Biochemist: The target is a helix-turn-helix protein from Taibaiella, possibly a single domain of it: MTIGNRIKAIRMDRNFTQKYIAAALGMSHANYGKFENGKINMSRGRIDLIADLLDVDVAEILAPEQETLQEC

The starting binder is a nanobody, numbered sequentially along its chain: EVQLVESGGGLVEAGGSLRLSCVASGLTFSDYSMAWFRQVPGQEREFVSHISEDGSRTYYADSVKGRFTISRDNAKNAMYLQMNELKPDDTAVYYCAAIQKVPLPGGRNGIRLFWGQGTQVTVSS

Computed backbone of the complex, before any changes:
Amino acid sequence: MTIGNRIKAIRMDRNFTQKYIAAALGMSHANYGKFENGKINMSRGRIDLIADLLDVDVAEILAPEQETLQEC
Amino acid sequence: EVQLVESGGGLVEAGGSLRLSCVASGLTFSDYSMAWFRQVPGQEREFVSHISEDGSRTYYADSVKGRFTISRDNAKNAMYLQMNELKPDDTAVYYCAAIQKVPLPGGRNGIRLFWGQGTQVTVSS
């Protein structure tokens, strides 16, 4: 999963809309949506803020392990 | 009525230090996490630092880690940013923001958000 896709899943699990997360990051709603869909990248500092807003460890967002599990 | 007032900006030589303050009124300060953002004209706002409601969690943009320290004093309704080893690239308008997660109808969650007016920081080479 991309970083944006992982954040989308966590945000939806926490029942936040994109609108509120984008506002807290100082971003337009459209640009935030592009990030979640993998169309643009986001700085690490904004990712850290998203993790705190969503009450998750940033390591869960940045974890690199997905391809290894598919080999099983 | 909620107000956030930044202060402490100014002109400083590279390698110097500044301390920014943000004083809040009209809210229960301990219910809000706080953040600093900065903006250069023609560019989008850049995240600088964030501090949790009780001050136990702090986060920094990579460009400022080790040089900037965020803190808060909930008894004074204030948040601070100590900026050391300043570089010309740190030149920007710095904004404080107050952020609170709030429940919404239908089991959804929202964010209550307030911005300050900004304070200019200029770092000369």

Structural biologist: All the structures and binding outcomes we discuss are computed predictions, not measurements.

Biochemist: The first step is p.Gly110Ala, in the binder's CDR3 loop, where glycine only grazes target Phe16 and Tyr20. Does binding rise?

Structural biologist: No, predicted binding stays flat. Ala110 rests against target Tyr20, but binder Leu104 loses that ring, so the changes may offset each other. Binder Lys101 also gains a hydrogen bond to the target's Asp52 backbone. The starting design remains the template, our best design so far.

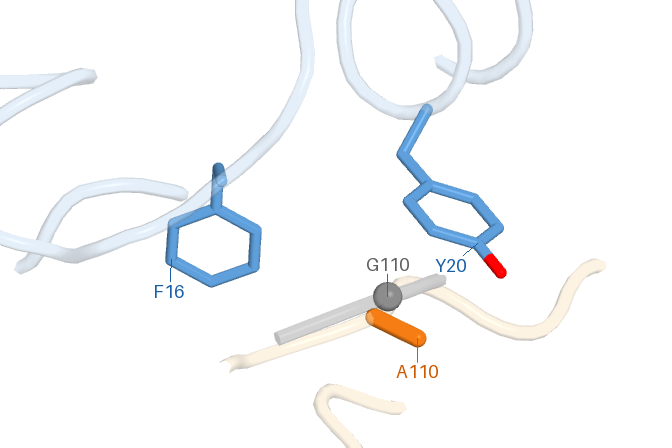
The p.Gly110Ala site, with the old residue gray, the new one orange, and target Phe16 and Tyr20 blue. In every panel, a dashed line is a polar contact in that particular model; only those that persist from model to model count as bonds in the text.

Biochemist: Binder Asn109 hydrogen-bonds to the backbone of target Arg14 and Asn15 and touches Phe16, while binder Leu113 meets target Ala23. Is p.Asn109Gln/p.Gly110Pro/p.Leu113Asp likely to make the binder stickier?

Structural biologist: No, likely less sticky, so the template stands. No reliable bound arrangement emerges, leaving no contacts to interpret and no way to apportion blame among the edits.

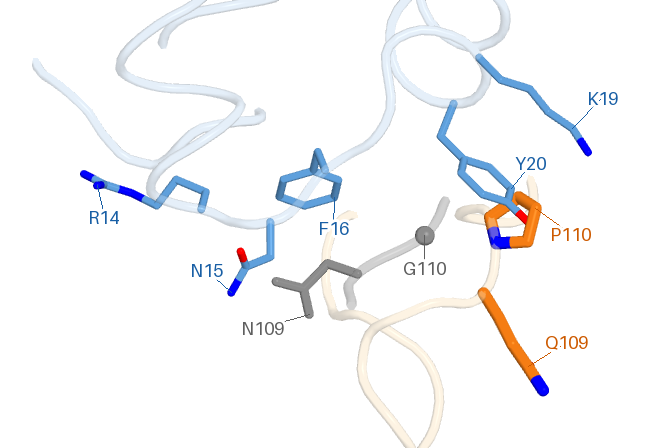
Edits p.Asn109Gln/p.Gly110Pro laid onto the template's pose, near target Arg14, Asn15, Phe16 and Tyr20.

Biochemist: In CDR3, Ile99 skims target Ala24 and Leu53, Arg108 skims target Asn15, and Gly110 has its faint aromatic contacts. After p.Ile99Met/p.Arg108Met/p.Gly110Ala, does the binder attach better?

Structural biologist: Yes, it is predicted to attach better, and this becomes the template. Met99 lies against target Ala24, Met108 against Asn15 and Phe16, and Ala110 against Tyr20, which binder Leu104 again loses. Since the alanine alone makes little difference, added nonpolar packing by one or both methionines is a plausible cause.

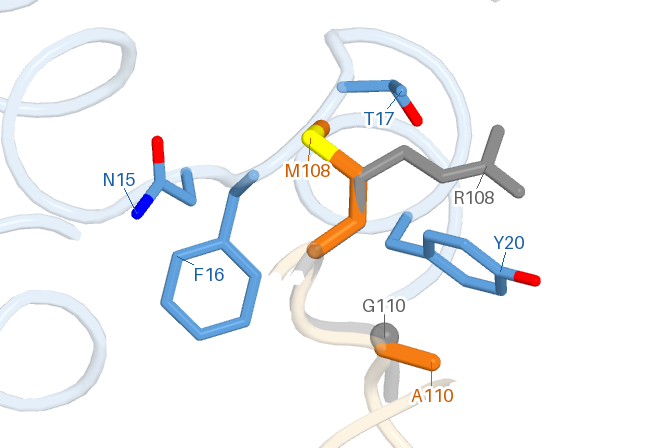
Edits p.Arg108Met/p.Gly110Ala beside target Asn15, Phe16, Thr17 and Tyr20.

Biochemist: Arg57, in CDR2, forms a salt bridge with target Asp52, while binder Ala110 and Leu113 touch target Tyr20 and Ala23. Does binding rise after p.Arg57Thr/p.Ala110Pro/p.Leu113Ile?

Structural biologist: No, predicted binding falls sharply, and the binder cannot be placed with confidence. Threonine cannot make a salt bridge and proline restricts the backbone, so either could contribute. We keep the template.

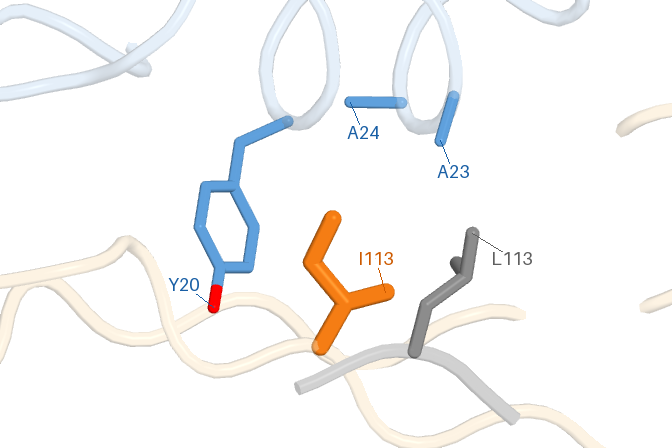
Edit p.Leu113Ile with target Tyr20, Ala23 and Ala24.

Biochemist: Binder His50 touches target Leu49, and binder Tyr59 lies against Asp48 and Asp52, hydrogen-bonding to the latter. Is p.His50Ile/p.Tyr59Arg/p.Leu113Ile, which also replaces the leucine on target Ala23, likely to be stickier?

Structural biologist: No, likely less sticky, and it is set aside. Ile50 keeps target Leu49, Arg59 forms a salt bridge with Asp52, and Ile113 shifts to Ala24. Binder Leu104 regains target Tyr20, while binder Phe47 loses target Arg46. A new salt bridge evidently does not guarantee a net gain.

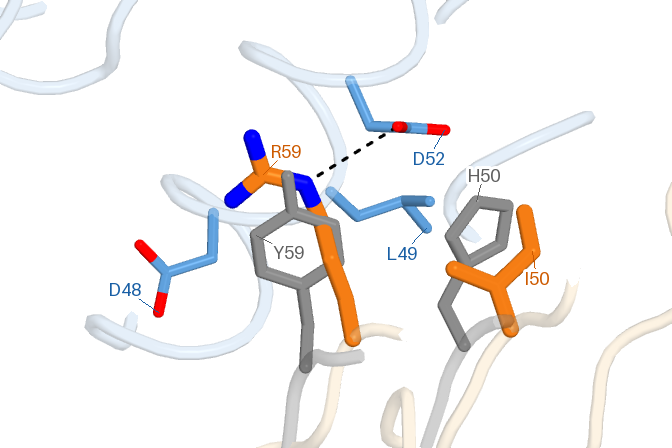
Edits p.His50Ile/p.Tyr59Arg facing target Asp48, Leu49 and Asp52.

Biochemist: Binder Ile111 nestles among target Phe16, Tyr20, Ile21, Ala24 and Leu53. Binder Met99 also meets Ala24, and the backbone of binder Gly107 hydrogen-bonds to target Asn15. Is attachment better after p.Met99Ala/p.Gly107Tyr/p.Ile111Thr?

Structural biologist: No, modelled attachment is far poorer, without a dependable pose, so the template holds. Shrinking one greasy side chain and making another polar may undermine the hydrophobic packing, though this step isolates neither.

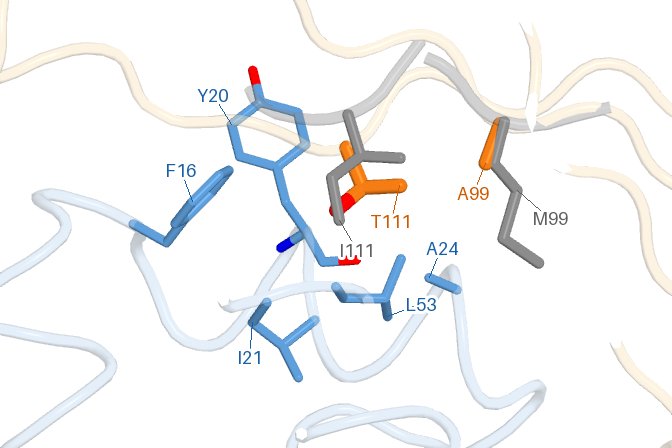
Edits p.Met99Ala/p.Ile111Thr superimposed on the template's pose, with target Phe16, Tyr20, Ile21, Ala24 and Leu53.

Biochemist: Take p.Arg57Lys/p.Gly107Thr/p.Ile111Leu, at the residues holding the target's Asp52, Asn15 and hydrophobic patch, respectively. Does binding rise?

Structural biologist: No, computed binding falls steeply, and the template is unchanged. Lysine keeps the charge and leucine the greasiness, yet no trustworthy complex results. Shape may matter at one or more of these sites.

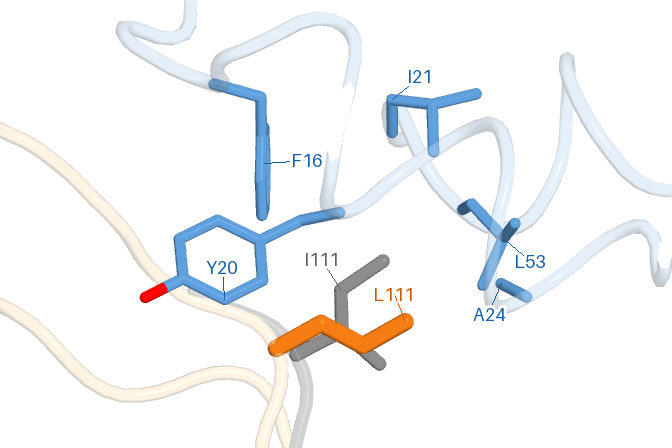
Edit p.Ile111Leu amid target Phe16, Tyr20, Ile21, Ala24 and Leu53.

Biochemist: Is p.Gly107Leu alone, where the binder's backbone bonds to target Asn15, likely to make it stickier?

Structural biologist: No, likely unchanged, so glycine stays. The hydrogen bond survives, although binder Met108 loses target Phe16. A contact made through the backbone probably explains why a much larger side chain is tolerated.

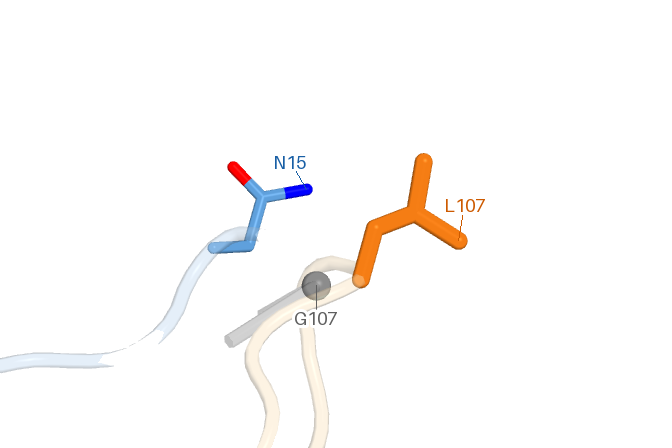
Edit p.Gly107Leu next to target Asn15.

Biochemist: And p.Ile111Leu by itself, in the hydrophobic patch around target Phe16 and Leu53? Does the binder attach better?

Structural biologist: No, it is expected to attach much less well, and its placement becomes uncertain. Isoleucine stays. Leucine is the same size but branches one carbon farther from the backbone, which suggests that this site selects for shape. This edit could by itself account for the loss in the earlier combination containing it.

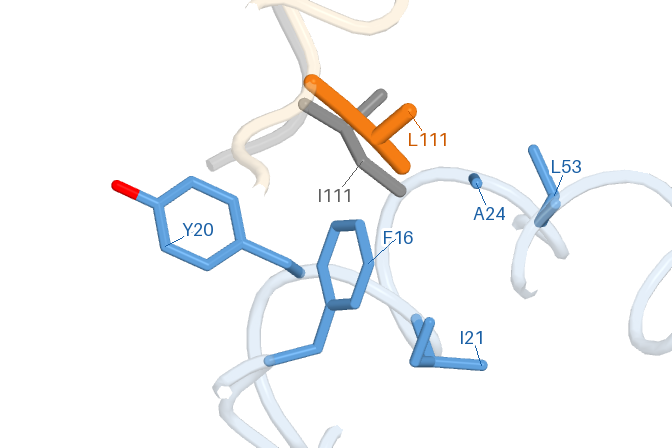
The single edit p.Ile111Leu with target Phe16, Tyr20, Ile21, Ala24 and Leu53.

Biochemist: Thr58, in CDR2, has no consistent contact with the target. Does binding rise after p.Thr58Ile?

Structural biologist: Yes, predicted binding rises, and Ile58 joins the template. It makes no consistent contact either, so the contacts do not explain the gain. It might steady its binder neighbours Arg57 and Tyr59, but that is conjecture.

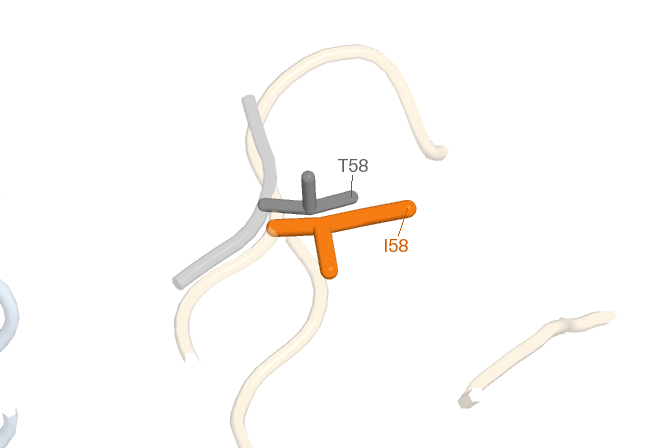
Edit p.Thr58Ile, with no target residue near enough to draw.

Biochemist: Binder Met99 leans on target Ala24. Is p.Met99Glu likely to make the binder stickier?

Structural biologist: No, likely far less sticky, with no credible pose, and the template keeps methionine. Glutamate would bring a negative charge to a largely nonpolar surface, probably giving up water without finding a compensating partner.

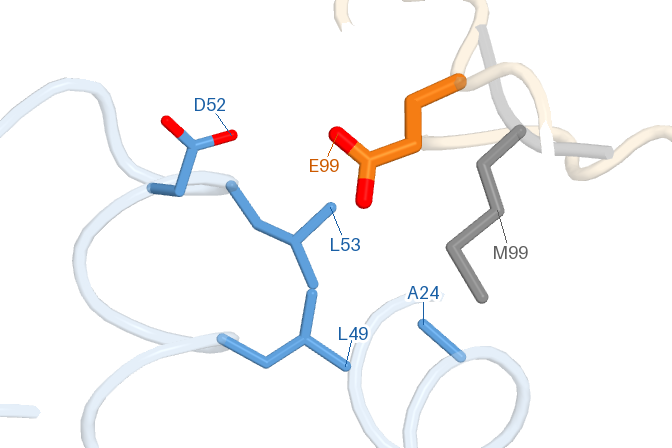
Edit p.Met99Glu near target Ala24, Leu49, Asp52 and Leu53.

Biochemist: Binder Ala110 sits against target Tyr20. Does p.Ala110Phe improve attachment?

Structural biologist: No, the modelled binder attaches less well, so alanine remains. Phe110 still meets Tyr20, and binder Lys101 gains a hydrogen bond to the target's Asp52 backbone, but binder Met108 loses target Phe16. The bulky ring may disturb the packing of the surrounding loop.

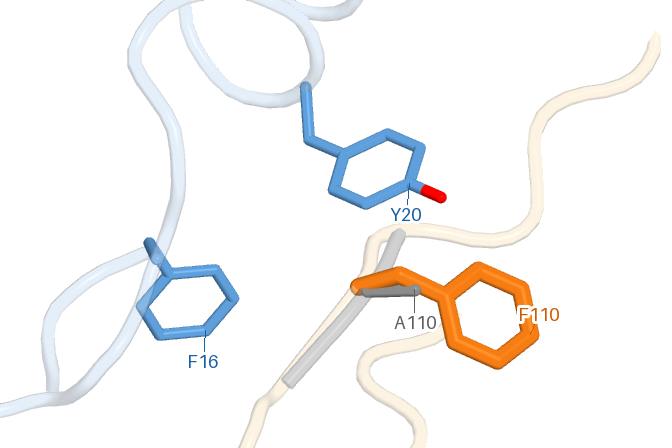
Edit p.Ala110Phe beside target Phe16 and Tyr20.

Biochemist: Binder Tyr59 touches target Asp48 and Asp52, with a hydrogen bond to Asp52. Does binding rise after p.Tyr59Asn?

Structural biologist: No, it stays about level in the prediction, and we retain the template. Asn59 keeps only target Asp48, while binder His50 picks up a contact with Asp52. The tyrosine's ring and hydrogen bond thus seem dispensable, perhaps because His50 partly compensates.

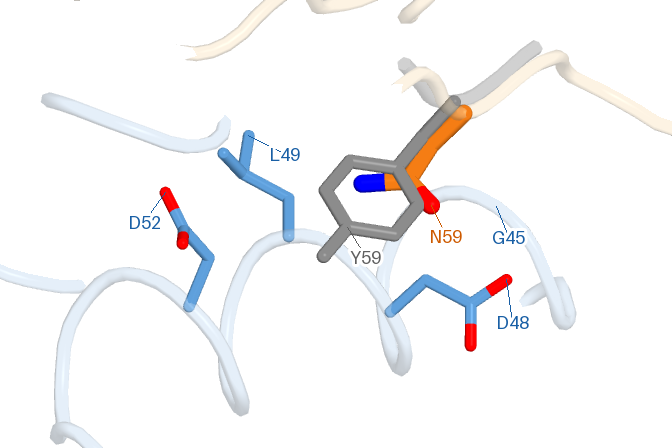
Edit p.Tyr59Asn with target Gly45, Asp48, Leu49 and Asp52.

Biochemist: Is p.Met99Leu, at the methionine resting on target Ala24, likely to give a stickier binder?

Structural biologist: No, likely much less sticky, so it is not carried forward. Leu99 still touches Ala24, and the contacts do not account for so large a drop. Methionine's flexible, unbranched chain may fit where leucine's forked end sits awkwardly.

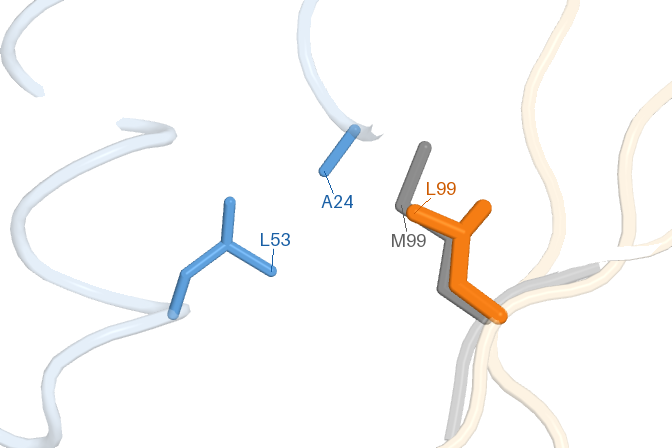
Edit p.Met99Leu facing target Ala24 and Leu53.

Biochemist: With p.Tyr59His, replacing the tyrosine that contacts target Asp48 and Asp52, does the binder attach better?

Structural biologist: Yes, it attaches better in the prediction, and His59 enters the template. It touches Asp48 and keeps the hydrogen bond to Asp52, though it no longer packs against that residue. A compact polar ring may suit this acidic surface better than tyrosine while reaching a partner that asparagine misses.

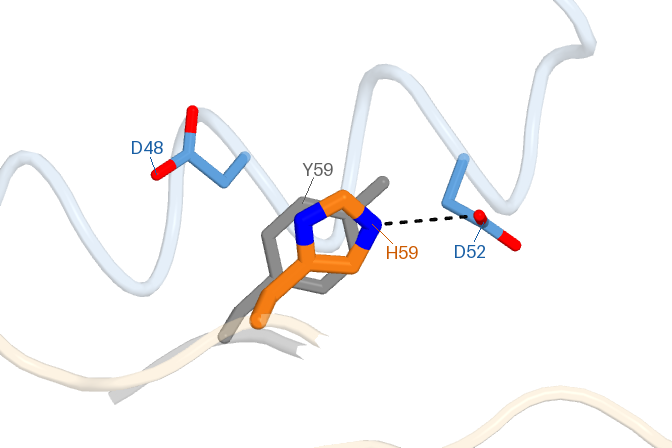
Edit p.Tyr59His beside target Asp48 and Asp52.

Biochemist: Binder Gly107 bonds to target Asn15, Ile111 now contacts target Phe16, Tyr20, Ala24 and Leu53, and binder Leu113 meets target Ala23. Does binding rise after p.Gly107Lys/p.Ile111Leu/p.Leu113Phe?

Structural biologist: No, computed binding drops heavily, with no reliable placement, and the template stands. Leucine at 111 is very damaging alone, so this step says little about the other two edits.

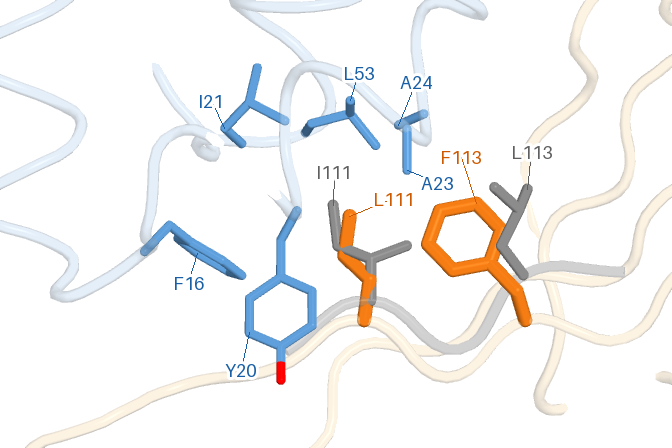
Edits p.Ile111Leu/p.Leu113Phe among target Phe16, Tyr20, Ala23, Ala24 and Leu53.

Biochemist: Binder Asn109 hydrogen-bonds to the target backbone at Arg14 and Asn15 and lies against Phe16. Is p.Asn109Glu likely to be stickier?

Structural biologist: No, likely far less sticky, and the pose is unresolved, so asparagine stays. Its amide can donate a hydrogen bond to a backbone carbonyl, whereas a charged glutamate side chain cannot. Losing the link to Arg14 while adding length and charge is a plausible explanation.

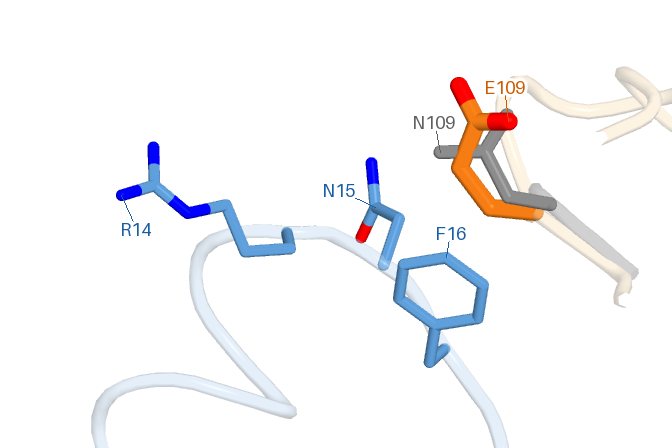
Edit p.Asn109Glu near target Arg14, Asn15 and Phe16.

Biochemist: Does the binder attach better with p.Ala110Pro alone, at the alanine touching target Tyr20?

Structural biologist: No, predicted attachment is far weaker, and the template is kept. Pro110 retains Tyr20, and binder Lys101 gains a hydrogen bond to the target's Asp52 backbone. However, binder Leu104 loses target Tyr20, and binder Met108 loses both Asn15 and Phe16. Proline's constrained backbone probably reshapes the loop, which may also affect the earlier combinations containing it.

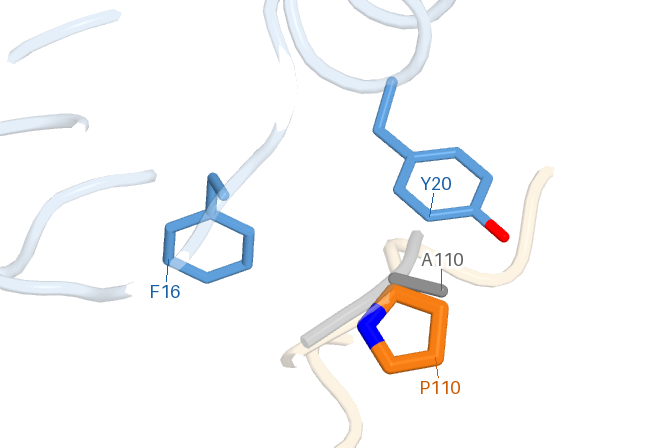
Edit p.Ala110Pro with target Phe16 and Tyr20.

Biochemist: Binder Ile111 spans target Phe16, Tyr20, Ala24 and Leu53. Does binding rise after p.Ile111Val?

Structural biologist: No, modelled binding falls, so isoleucine remains. Valine keeps Phe16 and Tyr20 but loses Ala24 and Leu53. It shares isoleucine's branching and is one carbon smaller, which may explain why it costs less than leucine yet cannot cover the patch.

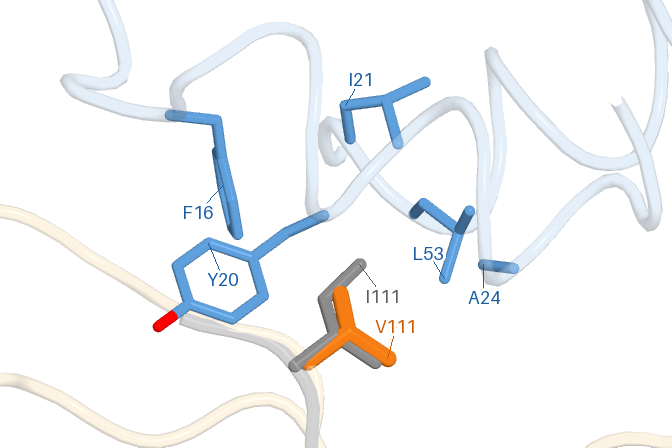
Edit p.Ile111Val amid target Phe16, Tyr20, Ile21, Ala24 and Leu53.

Biochemist: Which design is best overall?

Structural biologist: The template carrying p.Thr58Ile/p.Tyr59His/p.Ile99Met/p.Arg108Met/p.Gly110Ala: EVQLVESGGGLVEAGGSLRLSCVASGLTFSDYSMAWFRQVPGQEREFVSHISEDGSRIHYADSVKGRFTISRDNAKNAMYLQMNELKPDDTAVYYCAAMQKVPLPGGMNAIRLFWGQGTQVTVSS

It is predicted to bind far better than the starting nanobody, with moderate confidence in its interface.

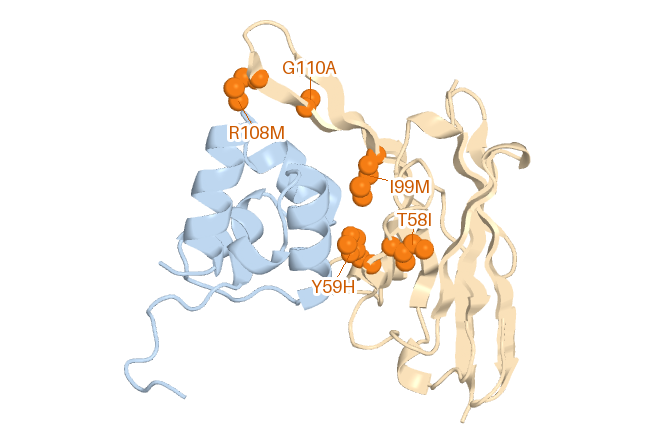
The whole final complex, with the target pale blue, the binder pale orange, and side chains that differ from the start as orange spheres.

Biochemist: What does this target want from a binder?

Structural biologist: The predictions favor a closely fitted, nonpolar CDR3 over target Phe16, Tyr20, Ala24 and Leu53. On the binder, that means isoleucine at 111, flexible methionine at 99 and a small residue at 110. Alongside them, Asn109 bonds to the target backbone, Met108 covers target Asn15 and Phe16, and Lys101 pairs with target Asp55. Position 107 works through its backbone and tolerates leucine.

At target Asp48 and Asp52, they favor polar partners from CDR2, with His59 hydrogen-bonding and Arg57 supplying a salt bridge. Isoleucine between them helps for no evident reason. The binder's framework also contributes, with Phe37 on target Leu25, Phe47 on Leu49, and Glu44 bonding to Ser28 and Asn31, though no step tests those residues.

They disfavor leucine or valine at 111, leucine or glutamate at 99, glutamate at 109, and proline or phenylalanine at 110. Around this target's hydrophobic patch, even a conservative swap can cost much of the predicted binding, so a side chain's branching and reach deserve as much attention as its greasiness.